# Substitutions in a minibinder against a Prochlorococcus thioesterase

Target, a thioesterase from Prochlorococcus: MSSKNNRWILTKTVLPQHTDHAGVMWHGSYLNFLEEGRIDALDKIGHSYTKLSEKGFEIPVVSIQLRYKISFIHGEKILLASQFKLENKIRLTCKTLFLKSNGDIGAEAIIGLVVVRKTNESIKLVRELPVQIKNILLMLEEGPKL

Starting binder: MKEAEKEAEELIKKMEDMSNEEAAKFLNEHSKDGFIKVVMNIPSAGNGGKEGELTITFNPPDDDDDDSLLFIFLLILKFLMFRRR

A model of the two together, with the target as the first chain:
Amino acid sequence: MSSKNNRWILTKTVLPQHTDHAGVMWHGSYLNFLEEGRIDALDKIGHSYTKLSEKGFEIPVVSIQLRYKISFIHGEKILLASQFKLENKIRLTCKTLFLKSNGDIGAEAIIGLVVVRKTNESIKLVRELPVQIKNILLMLEEGPKL
Amino acid sequence: MKEAEKEAEELIKKMEDMSNEEAAKFLNEHSKDGFIKVVMNIPSAGNGGKEGELTITFNPPDDDDDDSLLFIFLLILKFLMFRRR
């Protein structure tokens, strides 16, 4: 079945630094964990974000849709389960579930990303992906082999 | 990039003391050509139990190949993502 892509998995524990005064995870922590998940996936395919950055490429976020359903509190474990899709040959979409230990969905995220070339003086949107970059994004879309 | 950076800093200064809801309204009303769309209904005080949403989208004009708007968007996004107020 062509829809059998496994999800990229990242597990985090909510620490006091991730929370507000009530011990509840604040919205910025969700975004930080989403970024960590993307970086971890690139590491697992052998094409680290650092290597991409050294070649002058960045993959910035250009859209965020995040739905908060059930809060997370200090000490909880969060499982982030992510799937990527390369759309219109130039846009990467990442759909992530933030799962509680019991399997309940605490939050859902859809992140849109693009590729840019960055120099000291400019940021330019890549409107045609070099084959090396496209292959990396397709590996993200394929998901982990396990 | 310097001109875009100045423009972003001016917008950020105007939002420094705004709530998330006020900043979202400001951006939706004052962004040129509507290139930023923001909805911020974030559960307050960590009181939990209520659903919320965060939507931030870069939506440049169709006829604009000027990547300076992308740069402005990225700076504003960083400000919005990591402010605690």
């Amino acid at each position: 079945m062509s829809s059998k892509n496994n999800r990229w998995i990242l597990t985090k524990t909510v620490l006091p630094q991730h929370t507000d005064h009530a011990g509840v995870m604040w919205h910025g922590s969700y975004l930080n964990f989403l970024e960590e998940g993307r970086i971890d996936a690139l590491d697992k395919i052998g094409h680290s974000y650092t290597k991409l950055s050294e070649k002058g490429f960045e993959i910035p976020v250009v859209s965020i849709q995040l739905r908060y359903k059930i809060s997370f509190i200090h000490g909880e474990k969060i499982l982030l389960a992510s799937q990527f899709k390369l759309e219109n040959k130039i846009r990467l979409t990442c759909k992530t579930l933030f799962l509680k230990s019991n399997g309940d969905i605490g939050a859902e995220a859809i992140i849109g990303l693009v590729v840019v070339r960055k120099t000291n003086e400019s940021i330019k949107l890549v409107r045609e992906l070099p084959v090396q970059i496209k292959n990396i994004l397709l590996m993200l879309e394929e998901g982990p082999k396990l | 990039m310097k001109e875009a950076e100045k423009e972003a800093e001016e917008l950020i200064k105007k939002m420094e003391d705004m709530s998330n809801e006020e900043a979202a309204k400001f951006l939706n009303e004052h962004s040129k050509d509507g290139f930023i769309k923001v909805v911020m209904n974030i559960p307050s005080a960590g009181n939990g139990g209520k659903e919320g949403e965060l939507t931030i989208t870069f939506n440049p004009p169709d006829d604009d190949d000027d990547d300076s708007l992308l740069f402005i968007f990225l700076l504003i996004l960083k400000f919005l993502m990591f402010r605690r107020r």

All structures and changes in binding described here were predicted by computation, and none was checked by experiment.

## Variant 1

With methionine 1 to threonine, isoleucine 56 to methionine and arginine 84 to methionine applied, predicted binding was maintained. The starting binder remained the baseline, the best design so far.

In the binder's tail, Arg84 had hydrogen-bonded to the backbone of target Gln17 and Thr19 and rested against Trp26, whereas methionine only grazed this area. Those bonds therefore seemed dispensable. Binder Met56 kept the strand's backbone bond to target Ile64, while Thr1 traded contact with target Ser122 for a bond to the Glu121 backbone.

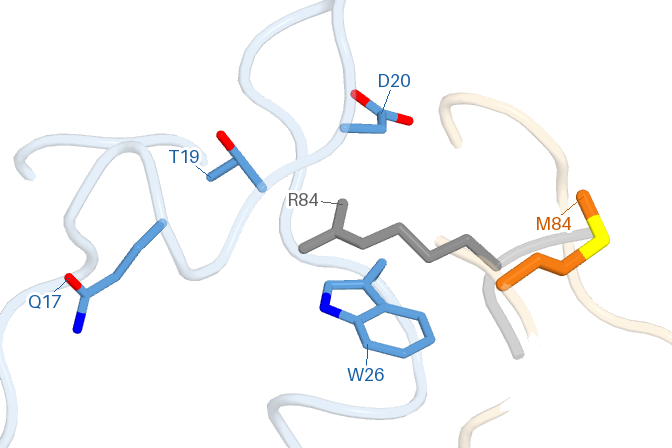
Arginine 84 to methionine near target Gln17, Thr19 and Trp26, with the old side chain gray, the new one orange and the target blue. Each close-up shows one of several predicted models, with close polar atoms joined by dashes; the text follows the consensus of the predictions, so the two can differ.

## Variant 2

Serine 44 to threonine, glutamate 53 to isoleucine and threonine 55 to isoleucine gave a likely better binder. All three entered the baseline.

On the binder's strand, Ile53 lay against target Arg67, which glutamate had hardly reached. Ile55 remained marginal, and loop position 44 made no lasting contact. Isoleucine suits strands and can cover the hydrocarbon part of an arginine, either of which may have helped.

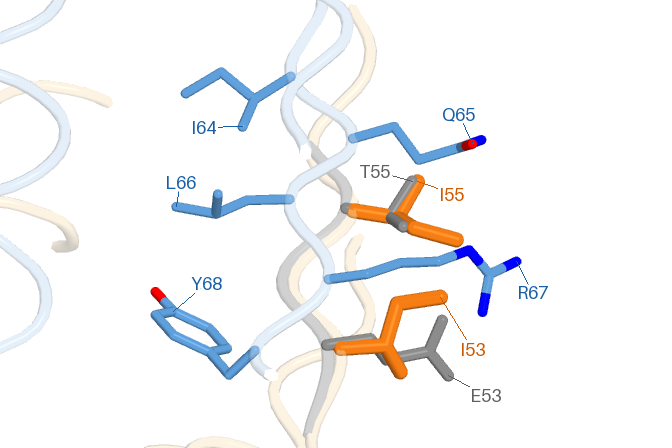
Glutamate 53 and threonine 55, each to isoleucine, beside target Ile64 through Tyr68.

## Variant 3

Binding under glycine 48 to proline, glycine 49 to histidine and phenylalanine 82 to serine was predicted to improve, and this became the baseline.

The loop glycines had offered little contact. Binder Pro48 and His49 both met target Val24, and His49 hydrogen-bonded to Ser71. Replacing glycines may also have stiffened the loop. On the binder's helix, Ser82 gave up the phenylalanine's contacts with target Gly28 and Asn32, so the gain came despite that loss.

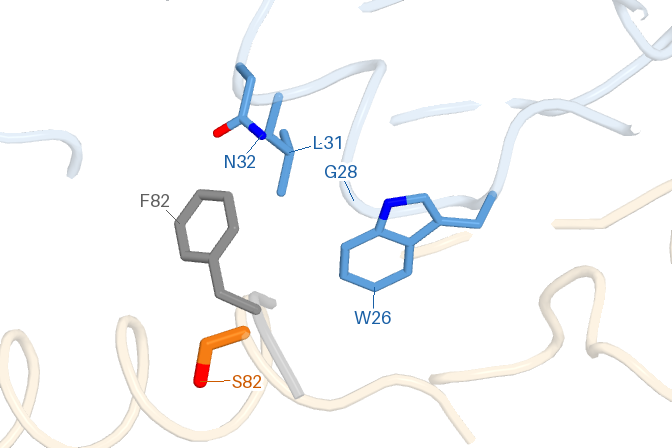
Phenylalanine 82 to serine near target Trp26, Gly28, Leu31 and Asn32.

## Variant 4

With isoleucine 56 to valine, methionine 81 to lysine and arginine 83 to tyrosine, predicted binding fell sharply, and the baseline stood.

Binder Val56 kept its backbone bond, and Tyr83 in the tail gained one to target His27. Helix residue 81 still touched target Leu31, but now brought a charge to a hydrophobic contact, a plausible cost. Binder His49 and Arg84 also lost bonds to target Ser71 and Gln17, respectively.

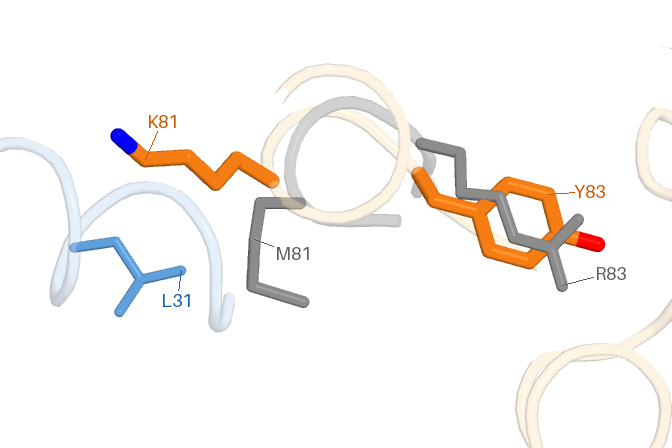
Methionine 81 to lysine and arginine 83 to tyrosine, with target Leu31.

## Variant 5

Alanine 45 to proline, isoleucine 56 to valine and proline 60 to glutamate left the binder likely on par with the baseline, which was retained.

In the binder's loops, Pro45 settled against target Asp20 and Glu60 formed a salt bridge with target Arg127, without net benefit. Val56 again held its backbone bond to target Ile64, suggesting that it had not caused the drop in variant 4.

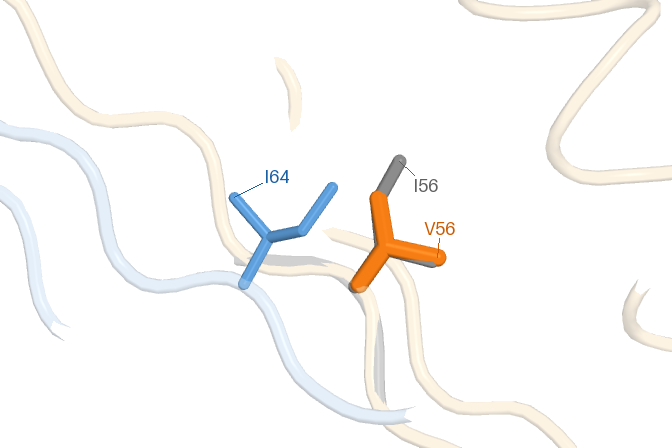
Isoleucine 56 to valine beside target Ile64.

## Variant 6

Binding under leucine 54 to histidine, phenylalanine 58 to valine and aspartate 64 to asparagine was predicted to be severely impaired. None was kept.

No reliable complex emerged, so only the old contacts offered clues. Binder strand residues Leu54 and Phe58 had covered target Ile64 and Val62, while loop residue Asp64 was peripheral. A polar or smaller side chain may have weakened this hydrophobic seam.

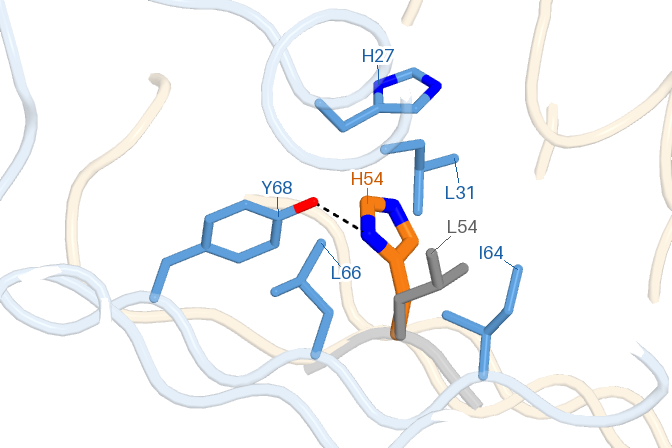
Leucine 54 to histidine, with target His27, Leu31, Ile64, Leu66 and Tyr68.

## Variant 7

With methionine 1 to histidine, aspartate 67 to glycine and leucine 75 to alanine, binding was expected to hold level. The baseline did not change.

On the binder's helix, Gly67 lost the aspartate's contact with target Lys124 and its bond to the Leu125 backbone, both apparently expendable. Position 75 had no steady partner either way, and terminal His1 bonded to the backbone of target Glu121.

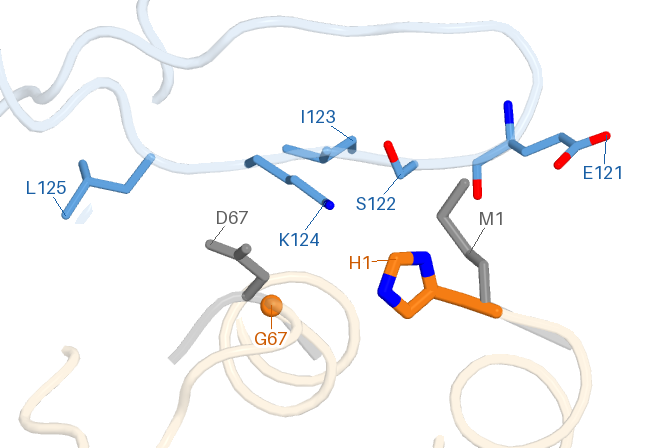
Methionine 1 to histidine and aspartate 67 to glycine, along target Glu121 through Leu125.

## Variant 8

Isoleucine 42 to valine, alanine 45 to proline and asparagine 47 to glutamine, all in one binder loop, produced a likely equal of the baseline and were not adopted.

The smaller Val42 still reached target His27 and Tyr68, Pro45 again met Asp20, and position 47 stayed out of contact. The bond from binder His49 to target Ser71 disappeared, so it was probably not essential.

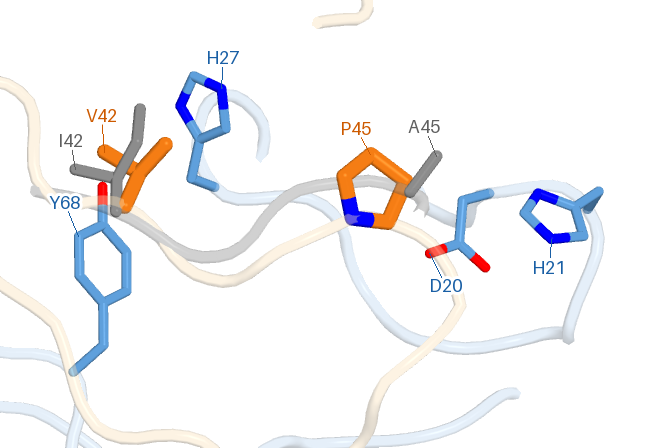
Isoleucine 42 to valine and alanine 45 to proline, near target Asp20, His27 and Tyr68.

## Variant 9

Binding under isoleucine 56 to valine, leucine 70 to asparagine and leucine 77 to valine was predicted to be far weaker, leaving the baseline in place.

The binder could not be placed with confidence. Its helix had set Leu70 against target Ile123 and Leu125, and Leu77 against Val61. Since Val56 had been tolerated before, suspicion fell on the polar Asn70 and on Val77, which is shorter and less suited to a helix.

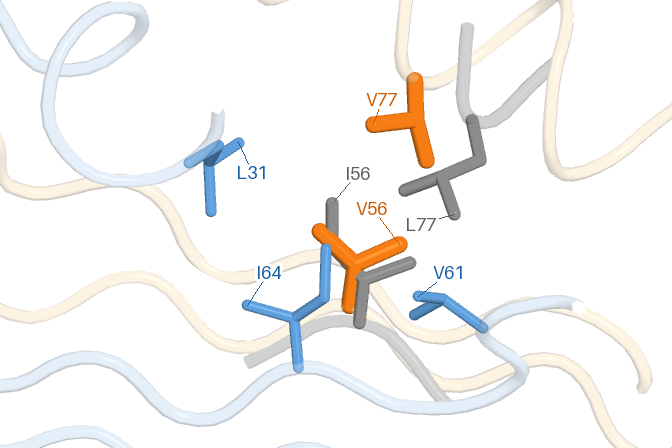
Isoleucine 56 and leucine 77, each to valine, near target Leu31, Val61 and Ile64.

## Variant 10

With phenylalanine 58 to serine, phenylalanine 73 to tyrosine and arginine 83 to alanine, predicted binding dropped steeply, and the variant was discarded.

The modelled complex was too uncertain to read. Binder Phe58 on the strand and Phe73 on the helix had both contacted target Val62, while Arg83 only brushed the target. Removing one ring and adding a hydroxyl to the other may have spoiled that nonpolar cluster.

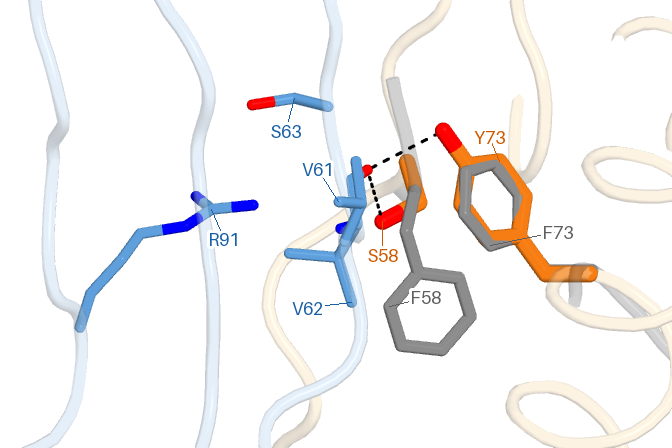
Phenylalanine 58 to serine and phenylalanine 73 to tyrosine, around target Val61, Val62 and Ser63.

## Variant 11

Glutamate 51 to methionine, threonine 57 to leucine and leucine 70 to isoleucine gave a likely much poorer binder, so the baseline stayed.

Binder Met51 still touched target Lys69 but no longer offered an opposite charge, and Leu57 on the strand gained contact with Ser63. Ile70 kept target Leu125 but lost Ile123, hinting that shape mattered there as well as hydrophobicity. Binder Ile53 also parted from target Arg67.

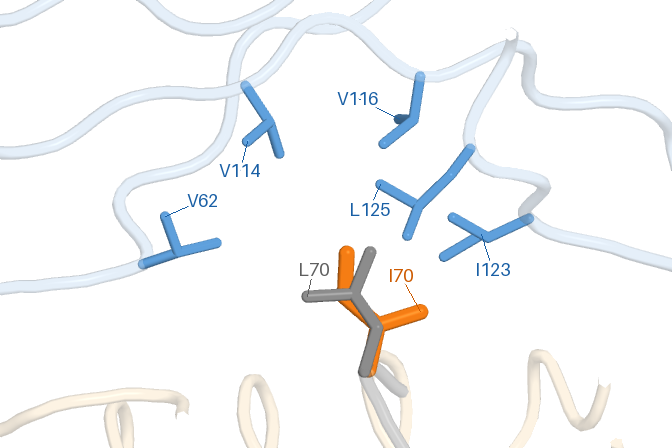
Leucine 70 to isoleucine, with target Val62, Val116, Ile123 and Leu125.

## Variant 12

Binding under aspartate 67 to serine, arginine 83 to tryptophan and arginine 85 to lysine was predicted to be impaired. These were set aside.

Binder Ser67 bonded to the backbone of target Ile123 instead of Leu125. In the tail, Trp83 only skimmed target Trp26, Lys85 had no stable partner, and Arg84 lost its bond to target Gln17. Because position 67 had tolerated glycine, the tail was the likelier cause, though the contacts did not settle it.

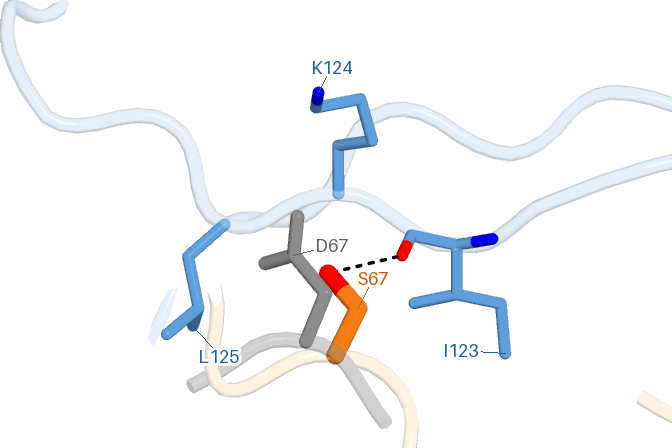
Aspartate 67 to serine beside target Ile123, Lys124 and Leu125.

## Variant 13

With leucine 80 to tyrosine, arginine 83 to lysine and arginine 84 to serine, predicted binding was greatly reduced, and the baseline was kept.

None of the new residues, at the helix end and in the tail, held onto the target. Farther away, binder Pro48 left target Val24 and Leu54 left Ile64. Given that Met84 had been tolerated, this wider shift seemed a better explanation than the loss of arginine's bonds alone.

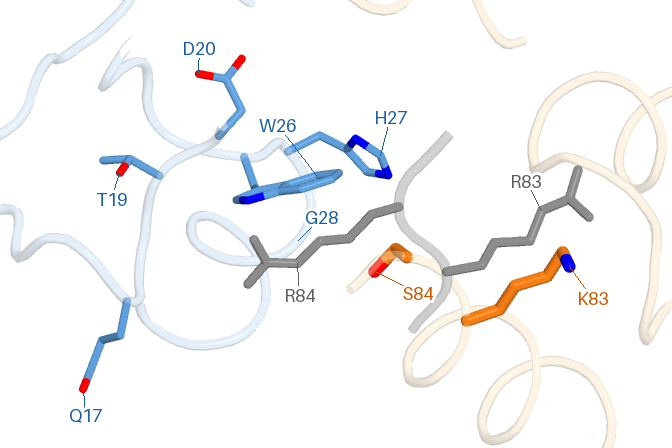
Arginine 83 to lysine and arginine 84 to serine, near target Gln17, Thr19, Trp26 and His27.

## Variant 14

Proline 43 to lysine, glutamate 51 to histidine and phenylalanine 71 to histidine yielded a likely poorer binder and were not carried forward.

Binder Lys43 lost the proline's contact with target Tyr68, and the same loop let go of Val24 and Ser71, perhaps through added flexibility. Binder His51 and His71 still met target Lys69 and Ile123, respectively, but the first lacked glutamate's charge and the second was more polar than phenylalanine.

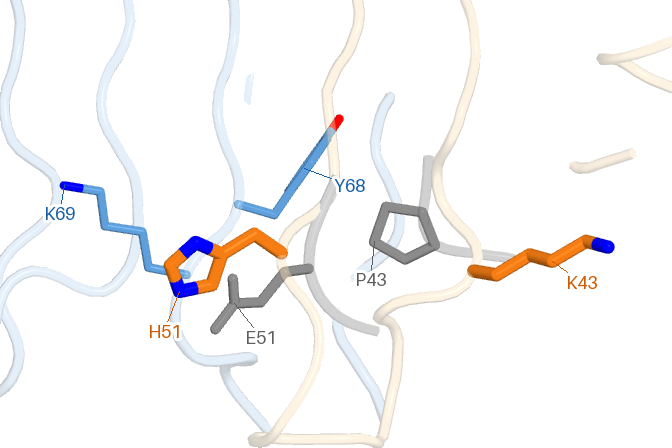
Proline 43 to lysine and glutamate 51 to histidine, beside target Tyr68 and Lys69.

## Variant 15

Binding under isoleucine 42 to valine, isoleucine 53 to lysine and aspartate 67 to glycine was predicted to weaken, and the baseline held.

Binder Val42 and Gly67 behaved as in the earlier variants that tolerated them. That pointed to Lys53, which lost isoleucine's close fit against target Arg67 and put one positive charge near another.

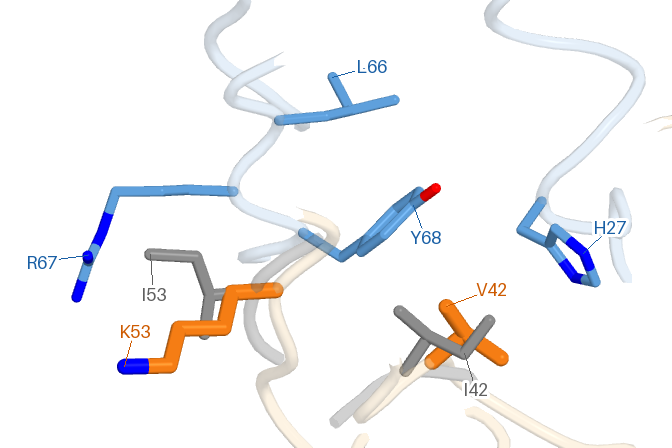
Isoleucine 42 to valine and isoleucine 53 to lysine, near target His27, Arg67 and Tyr68.

## Variant 16

With histidine 49 to phenylalanine, leucine 80 to valine and arginine 84 to phenylalanine, predicted binding was much reduced. None was adopted.

Binder Phe49 lost histidine's contacts with target Val24 and Ser71, and Val80 lost a faint touch on His27. Phe84 traded hydrogen bonds for contact with target Trp26, His27, Gly28 and Leu31, but this broader packing did not rescue the variant.

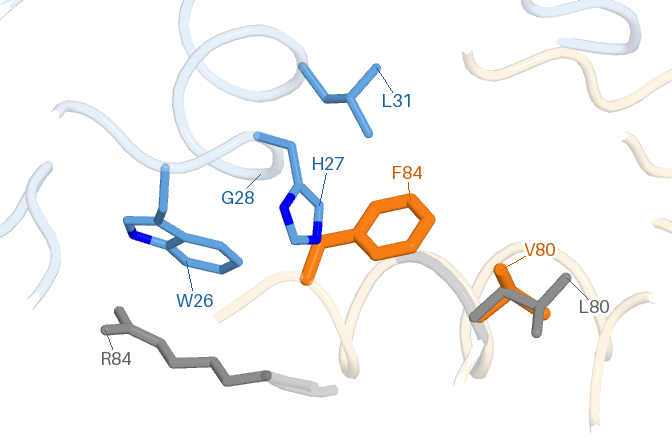
Arginine 84 to phenylalanine and leucine 80 to valine near target Trp26, His27, Gly28 and Leu31, with the old binder overlaid on the new pose.

## What this target wants from a binder

The best design was variant 3, which also carried the substitutions of variant 2. Its interface was confidently modelled, and it was predicted to bind better than the start.

Final binder: MKEAEKEAEELIKKMEDMSNEEAAKFLNEHSKDGFIKVVMNIPTAGNPHKEGILIITFNPPDDDDDDSLLFIFLLILKFLMSRRR

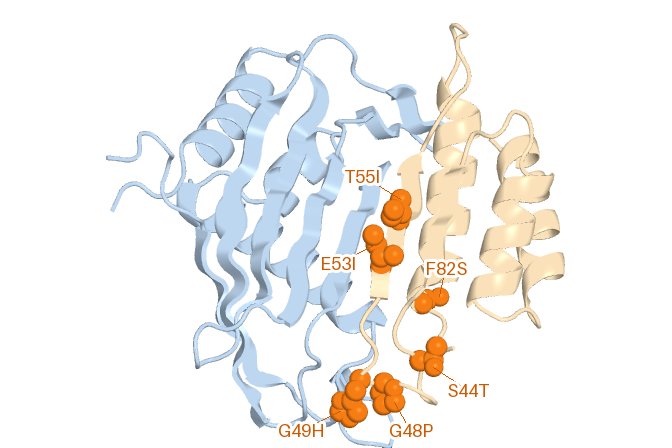
The final complex, with the target pale blue, the binder pale orange and side chains that differ from the start as orange spheres.

The predictions favored a binder strand paired through the backbone of residues 52, 54, 56 and 58 with target Tyr68, Leu66, Ile64 and Val62. Hydrophobic side chains flanked this pairing: binder Leu54 on target Ile64, Phe58 and Phe73 on Val62, Leu70 on Ile123 and Leu125, Leu77 on Val61, and Met81 on Leu31. They also favored isoleucine at binder position 53 against target Arg67, and a loop with Pro43 on target Tyr68 and Pro48 and His49 on Val24.

Binder positions 1, 42, 45, 56 and 67 tolerated the changes seen in variants that held level, and extra peripheral contacts brought no predicted gain. The predictions disfavored polar or smaller residues at the hydrophobic positions, isoleucine at 70 and lysine at 53. Every variant altering Glu51, Leu80 or Arg83 also fared worse. Because substitutions always came in groups, each single-position preference remains an inference.